Interviewer: Which surface of the target does the binder cover?

Designer: A stretch of strands, loops and a helix near the C-terminus of a CENP-V/GFA domain-containing protein from Sphingomonadales. It mixes hydrophobic patches with charged side chains.

Interviewer: The target sequence is MPTTITGGCRCGQLRYRFEQDGPLLNYCCHCIDCQKSTASAFADQVIVSTDALTLTGRNMTFSTERPSGGTTINRHCPDCFSRVCNANTVYPAMTIVRGGTLDDPSGLEPFAHMWSSRKRSWIAIDHGVPTFPESPDPAEFMRLAMARRAG

The starting minibinder, 81 residues long, is NEREEFREVLALIREILEIAKGMSESMREAAREILRELMEAIRSGEMSPEEGKSFLRDLHPIAEMQLYFKEEEEEEKRRKR

Predicted starting complex, target first:
Amino acid sequence: MPTTITGGCRCGQLRYRFEQDGPLLNYCCHCIDCQKSTASAFADQVIVSTDALTLTGRNMTFSTERPSGGTTINRHCPDCFSRVCNANTVYPAMTIVRGGTLDDPSGLEPFAHMWSSRKRSWIAIDHGVPTFPESPDPAEFMRLAMARRAG
Amino acid sequence: NEREEFREVLALIREILEIAKGMSESMREAAREILRELMEAIRSGEMSPEEGKSFLRDLHPIAEMQLYFKEEEEEEKRRKR
């Protein structure tokens, strides 16, 4: 039975919602880029189909060209600067929502951790959660995500 | 209606198979395995066509993620501080 998931920026002006059938599909990336972009220990990345996501309120986009081709489009609140999500022009079906912007974060149980070779030593990863020193094999990641989706 | 929902399931499957053509053999095999299991669940009645559409909407972005991981890996290697 699908659940409506909501979230938004720190000040409440930029909001989003999406329908989720089953558990949230989130993973944690411990790479240095994610540490810097979140100003934290890692990024909690929630995978959402772009067509399922509805934004309300004003948002400001910030675009970054990638050396490998596409453009990353980041969506921020213009008032408080919180980034709530990002997408990419090469794989437009996927939008990544920042898990820390969910109204109810209790469902954030990552199905995988990646770039654990860069993880802060004081972060403990739950036993049994798949963990990759760098980027995972894409086929294995897909199987893990869809196994999580199936419940 | 149910006939329209089933047509939409087939259309989504076709899209994912097209994406898989541009992927590694291991990705194509994983996608085909997942899609086979999905279709069997729909044919057996364990899953409705509407539930199948919801599942496929999640599979689509996941299948595209190999490009995302490639970009993230290249960026992380540049940040060697």
């Amino acid at each position: 039975m699908p659940t409506t998931i909501t979230g938004g920026c720190r000040c409440g002006q930029l909001r989003y919602r999406f329908e989720q059938d089953g558990p949230l599909l989130n993973y944690c990336c411990h790479c240095i880029d994610c540490q810097k972009s979140t100003a934290s220990a890692f990024a909690d990345q929630v995978i959402v189909s772009t067509d399922a996501l509805t934004l309300t309120g004003r948002n400001m986009t910030f675009s970054t060209e990638r050396p490998s081709g596409g453009t990353t489009i980041n969506r921020h609140c213009p008032d408080c600067f919180s980034r709530v999500c990002n997408a990419n022009t090469v794989y437009p079906a996927m939008t990544i929502v920042r898990g820390g912007t969910l109204d109810d974060p209790s469902g954030l149980e990552p199905f995988a951790h990646m770039w654990s070779s860069r993880k802060r030593s004081w972060i403990a990863i739950d036993h049994g959660v798949p963990t990759f020193p760098e980027s995972p094999d894409p086929a294995e990641f897909m199987r893990l995500a869809m196994a999580r989706r199936a419940g | 209606n149910e006939r329209e929902e089933f047509r939409e399931v087939l259309a989504l499957i076709r899209e994912i198979l097209e994406i898989a053509k541009g992927m590694s053999e291991s990705m194509r095999e994983a996608a085909r395995e997942i899609l086979r299991e999905l279709m069997e669940a729909i044919r057996s009645g364990e899953m409705s066509p509407e539930e199948g559409k919801s599942f496929l909407r999640d599979l689509h972005p996941i299948a595209e993620m190999q490009l995302y991981f490639k970009e993230e890996e290249e960026e992380e290697k540049r940040r060697k501080r």

Designer: Its second and third helices make the contacts. All structures and binding outcomes here are computed, not measured.

Interviewer: The first candidate has asparagine in place of binder Arg79, which forms a salt bridge with target Asp33. Would you expect that to loosen the hold?

Designer: No, it is predicted to tighten it, and this becomes the incumbent, the best design so far. Asn79 only grazes Asp33. The bridge seems dispensable, though the contacts don't explain the gain.

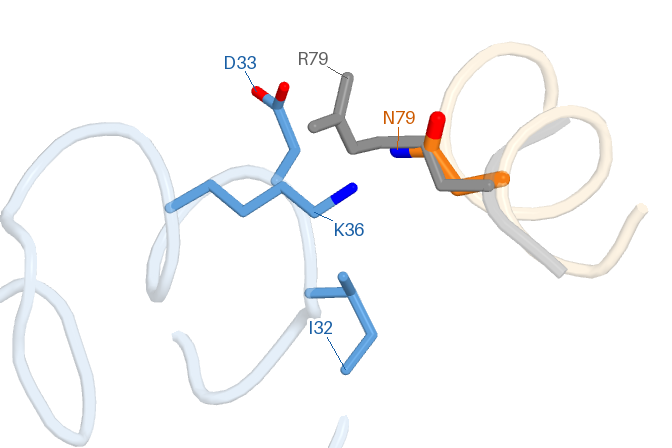
Asparagine (orange) in place of Arg79 (gray), with target Ile32, Asp33 and Lys36 (blue). These views use one predicted model apiece and draw its polar contacts as dashes; a bond that most other predictions lack is treated as absent in the text.

Interviewer: Binder Glu64 rests on target Tyr91 and hydrogen-bonds to the Ala93 backbone. What happens to affinity with histidine there?

Designer: Predicted affinity rises, so the change stays. His64 gives up Ala93 but keeps Tyr91, perhaps because a ring suits that aromatic neighbour better than a carboxylate.

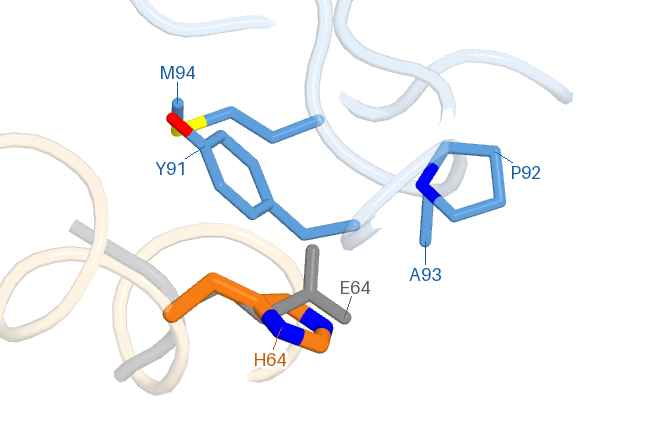
Histidine in place of Glu64, near target Tyr91 and Ala93.

Interviewer: Binder Ile34 touches target Met142 and Met146, Ser54 hydrogen-bonds to target Asp21 and Arg149, and Arg57 brushes target Ser49. Would valine, alanine and threonine in their respective places destabilise the complex?

Designer: Yes, the complex is likely destabilised, and severely. No reliable binding arrangement emerges. Lost packing or lost hydrogen bonds could be responsible, but this candidate cannot separate them.

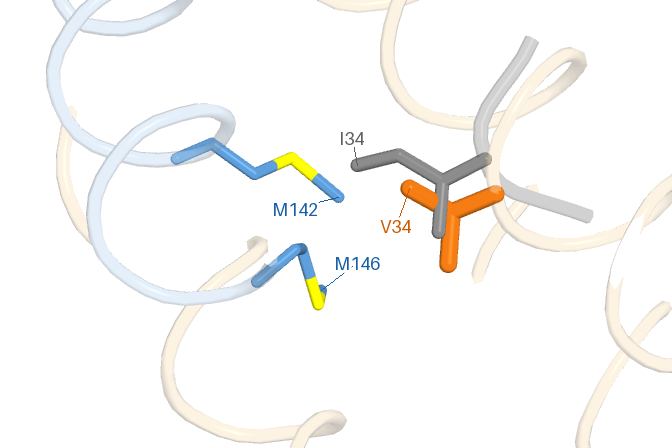
Valine in place of Ile34, with target Met142 and Met146.

Interviewer: Characterise the effect of alanine in place of binder Pro61, which sits against target Ile47, Ser49 and Met94.

Designer: Neutral: predicted binding is about the same, and proline stays. Alanine keeps only Met94, but binder His60, Ile62 and Met65 pick up contacts that may compensate.

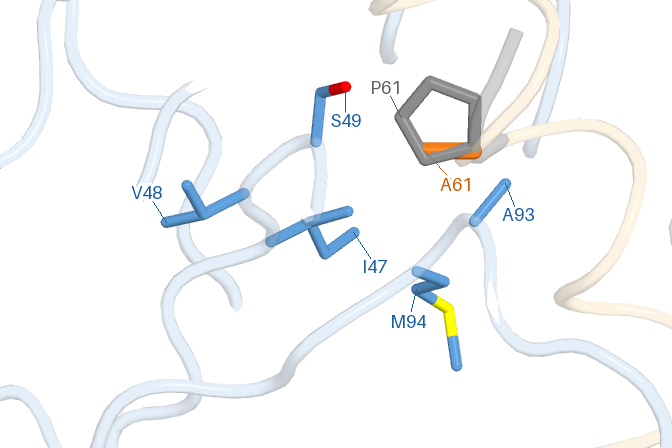
Alanine in place of Pro61, near target Ile47, Ser49 and Met94.

Interviewer: Binder Tyr68 hydrogen-bonds to target Gln45 and lies against Tyr91, Met94 and Ile96. Does a glutamine variant lose affinity?

Designer: Yes, predicted affinity is lost. Glutamine finds a hydrogen bond to target Tyr27 and keeps Tyr91, but leaves the other three. It probably cannot cover this hydrophobic patch as the ring does.

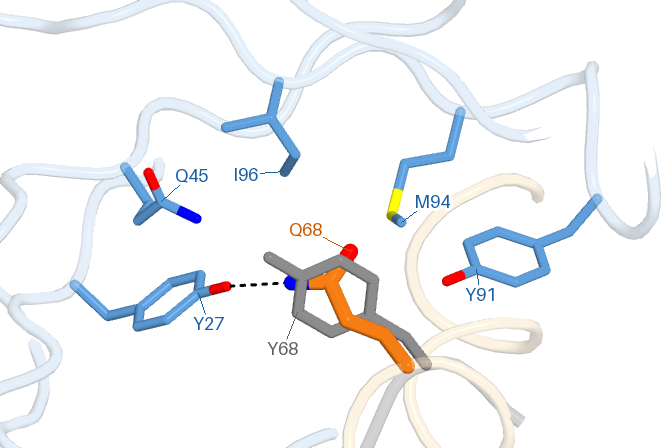
Glutamine in place of Tyr68, among target Tyr27, Gln45, Tyr91, Met94 and Ile96.

Interviewer: Take valine in place of binder Ile34 alone, where isoleucine meets target Met142 and Met146. Help or hurt?

Designer: It hurts predicted binding badly. One carbon shorter, valine loses Met142 and scarcely reaches Met146, so reach seems to matter. This change could by itself account for much of the earlier triple's decline.

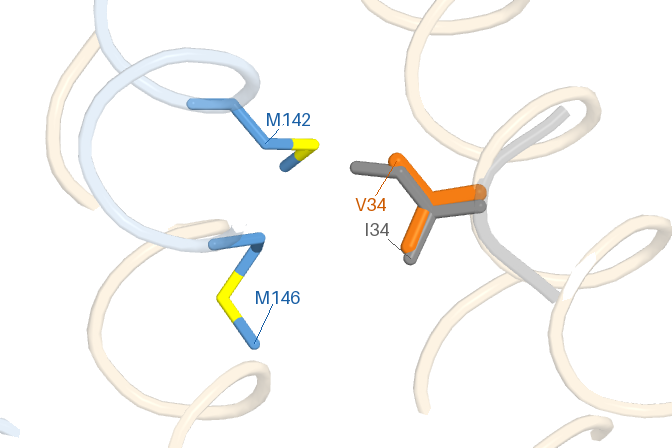
Valine in place of Ile34, beside target Met142 and Met146.

Interviewer: Now methionine replaces binder Ala30, glutamine Glu71, and asparagine Glu73. Ala30 touches target Ala139 and Arg143; Glu71 pairs with target Arg66 and hydrogen-bonds to Ser68 and Asn88; Glu73 touches target Ser135. Would the hold loosen?

Designer: Yes, the modelled hold loosens greatly. Met30 trades Ala139 for Met142, and both new amides make hydrogen bonds. However, the salt bridges from position 71 to Arg66 and from binder Glu33 to Arg143 disappear. Those losses may contribute, though no single change can be blamed.

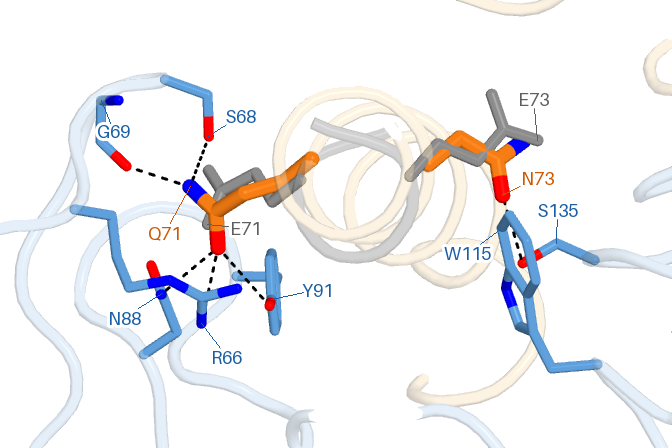
Glutamine in place of Glu71 and asparagine in place of Glu73, near target Arg66, Ser68 and Ser135.

Interviewer: What happens to affinity with just arginine in place of binder Glu73, the neighbour of target Ser135?

Designer: Predicted affinity falls steeply. Arginine only skims target Trp115 and Ser135, and binder Glu71 loses two hydrogen bonds. Removing the acid may unsettle this end of the helix, but the contacts leave the size of the drop unexplained.

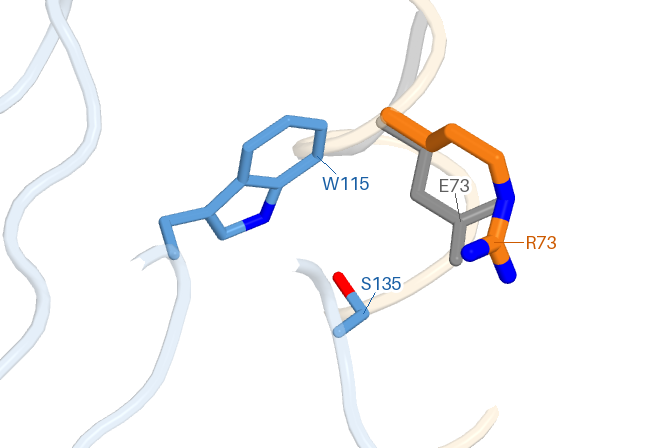
Arginine in place of Glu73, with target Trp115 and Ser135.

Interviewer: Next, threonine replaces binder Ala31, lysine Arg57, and aspartate Glu71. The first two barely reach target Met142 and Ser49, respectively, while Glu71 engages target Arg66, Ser68 and Asn88. Is the complex destabilised?

Designer: No, it is likely stabilised, and all three enter the incumbent. Thr31 and Lys57 remain marginal. Asp71 keeps the Arg66 bridge, adds target Pro67, and hydrogen-bonds to Ser68 and Tyr91. A shorter acid may fit this loop better, but its contribution isn't isolated.

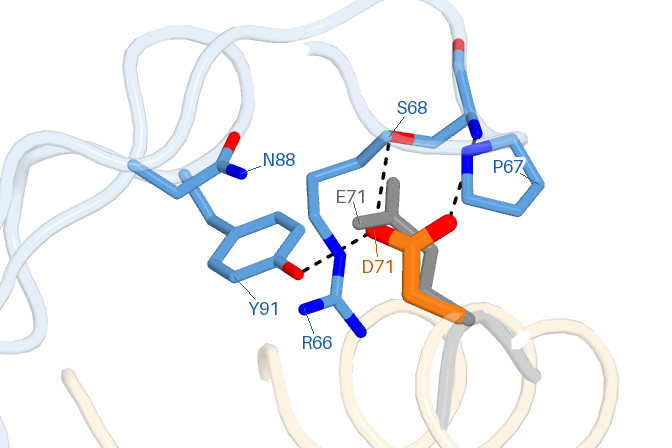
Aspartate in place of Glu71, with target Arg66, Pro67, Ser68, Asn88 and Tyr91.

Interviewer: Characterise isoleucine in place of binder Ala30, phenylalanine in place of Gln66, and tryptophan in place of Asp71. Ala30 meets target Ala139 and Arg143, Gln66 meets Pro138, and Asp71 holds that loop.

Designer: Strongly unfavourable: predicted binding suffers, with no trustworthy placement of the binder. All three add bulk, and tryptophan removes an acid, so crowding and lost polar contacts are both plausible.

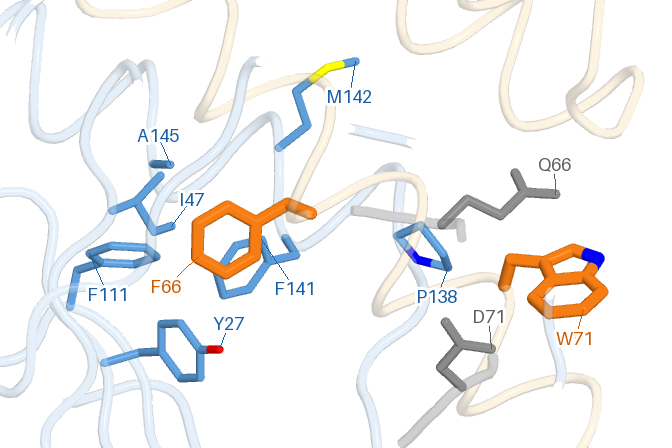
Tryptophan in place of Asp71 and phenylalanine in place of Gln66, laid onto the earlier pose, with target residues including Pro138 and Phe141.

Interviewer: Binder Met27 contacts target Pro138, Ala139 and Met142; Ala30 contacts Ala139 and Arg143; Glu74 contacts Pro67. Does a variant with phenylalanine, tyrosine and valine, respectively, lose affinity?

Designer: Yes, a great deal in the prediction. Val74 keeps Pro67, but neither ring touches Ala139. The aromatics may be too large to nestle against the target helix, although neither is tested alone.

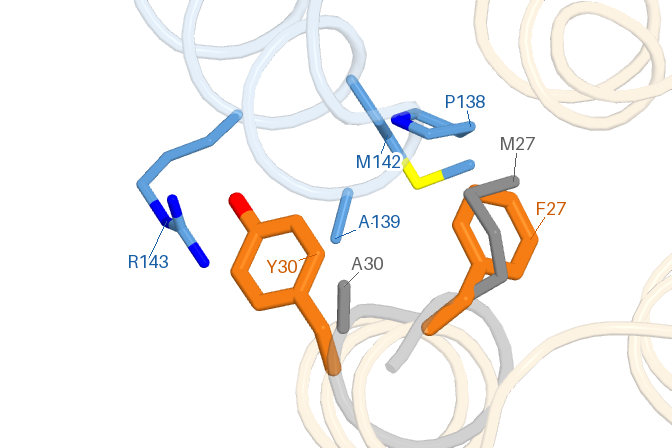
Phenylalanine in place of Met27 and tyrosine in place of Ala30, facing target Pro138, Ala139, Met142 and Arg143.

Interviewer: And valine alone in place of binder Met27, against target Pro138, Ala139 and Met142? Help or hurt?

Designer: It helps predicted binding and is carried forward. Valine keeps Pro138 and Ala139 while releasing Met142, and binder Met65 regains target Ile47. A compact side chain may let the helices seat better.

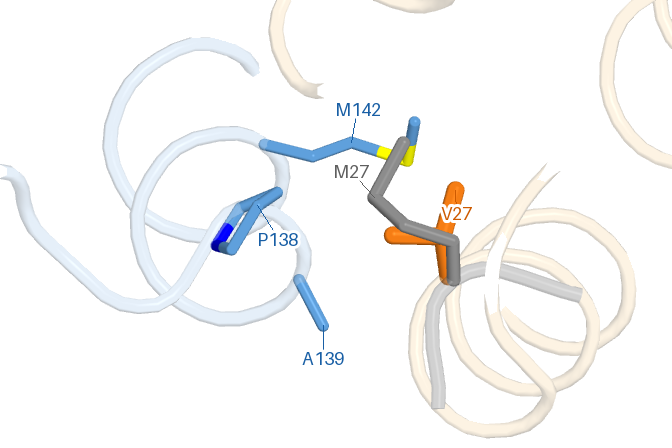
Valine in place of Met27, with target Pro138, Ala139 and Met142.

Interviewer: Binder Pro61 now touches target Ile47, Val48, Ser49 and Met94. Would alanine loosen this incumbent's hold?

Designer: No, the predicted hold is essentially unchanged, and proline remains. Again alanine keeps just Met94 while binder His60 and Ile62 gain contacts, suggesting that this region can adjust.

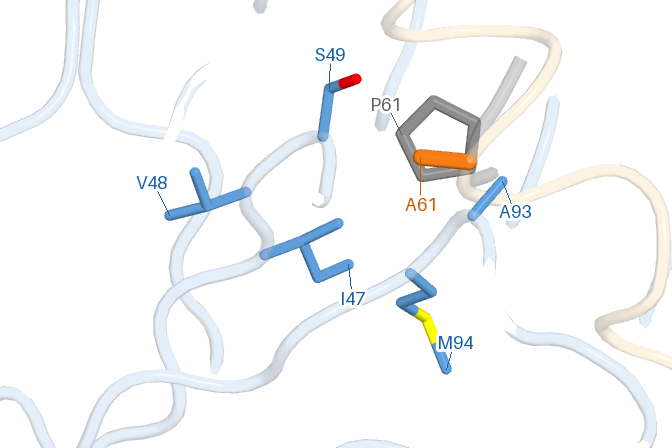
Alanine in place of Pro61, with target Ile47, Val48, Ser49 and Met94.

Interviewer: What happens to affinity if that alanine comes with leucine in place of binder Ala30 and glutamine in place of Tyr68? Ala30 still touches target Ala139 and Arg143, and Tyr68 touches Gln45, Tyr91, Met94 and Ile96.

Designer: Predicted affinity falls. Leu30 adds Met142, but binder Glu33 loses its Arg143 bridge, and Gln68 misses Gln45 and Ile96. Glutamine is a likely contributor, since it was unfavourable alone, whereas Ala61 was neutral.

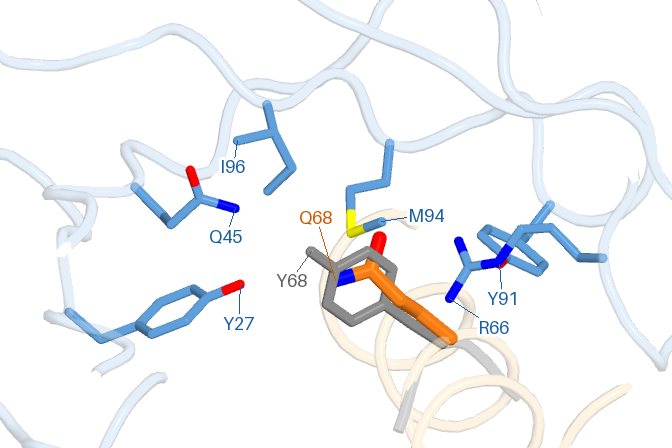
Glutamine in place of Tyr68, near target Gln45, Tyr91, Met94 and Ile96.

Interviewer: Would tyrosine in place of binder Phe55, which leans on target Met146 and Arg149, destabilise the complex?

Designer: No, stability likely stays about the same, and phenylalanine is kept. Tyrosine retains both contacts, and its hydroxyl apparently adds little.

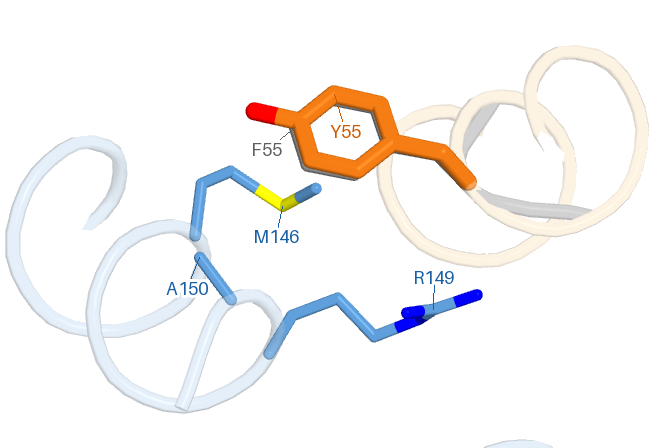
Tyrosine in place of Phe55, beside target Met146, Arg149 and Ala150.

Interviewer: Characterise glutamine in place of binder Glu51, which has no steady target contact.

Designer: Neutral: predicted binding hardly moves, so the incumbent stands. Glutamine just brushes target Arg149, probably too peripheral a contact to matter.

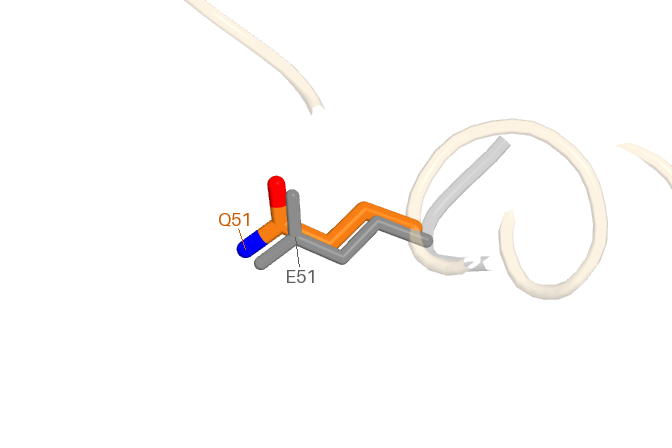
Glutamine in place of Glu51, with no target residue close enough to draw.

Interviewer: Which design is best overall?

Designer: The one carrying Val27, Thr31, Lys57, His64, Asp71 and Asn79. It is predicted to bind far better than the start, with a confidently modelled interface.

Its sequence is NEREEFREVLALIREILEIAKGMSESVREATREILRELMEAIRSGEMSPEEGKSFLKDLHPIAHMQLYFKDEEEEEKRNKR

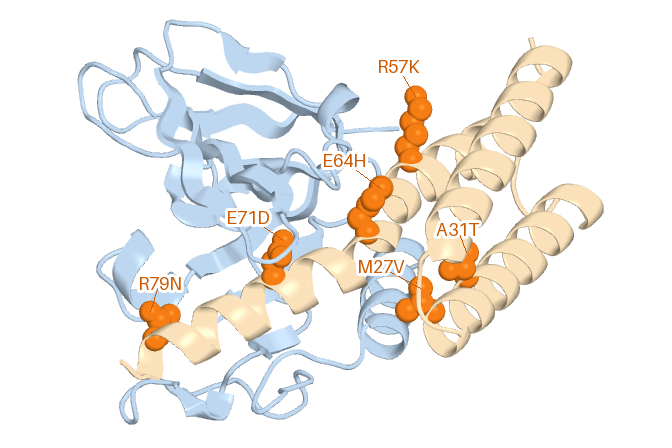
The final complex, with the target pale blue, the binder pale orange and the changed side chains as orange spheres.

Interviewer: What does this target want from a binder?

Designer: The predictions favor hydrophobic side chains of suitable size: binder Ile34 reaching target Met142 and Met146, compact Val27 against Pro138 and Ala139, and the Tyr68 ring over Tyr91, Met94 and Ile96. Binder Leu59, Ile62, Met65 and Phe69 complete the core, though none was varied. Position 55 accepts either ring tested, and 61 accepts proline or alanine.

Around that core, they favor binder His64 beside target Tyr91, Glu73 by Ser135, and asparagine over arginine at 79. Binder Asp71 hydrogen-bonds to target Ser68 and Tyr91, although its Arg66 bridge is absent from the final model. Binder Glu33, Asp58, Glu72 and Glu76 each pair with a target arginine.

They argue against valine at binder position 34, glutamine at 68 and arginine at 73. Enlarging Ala30 also looks risky: every candidate doing so fared worse, though always alongside other changes.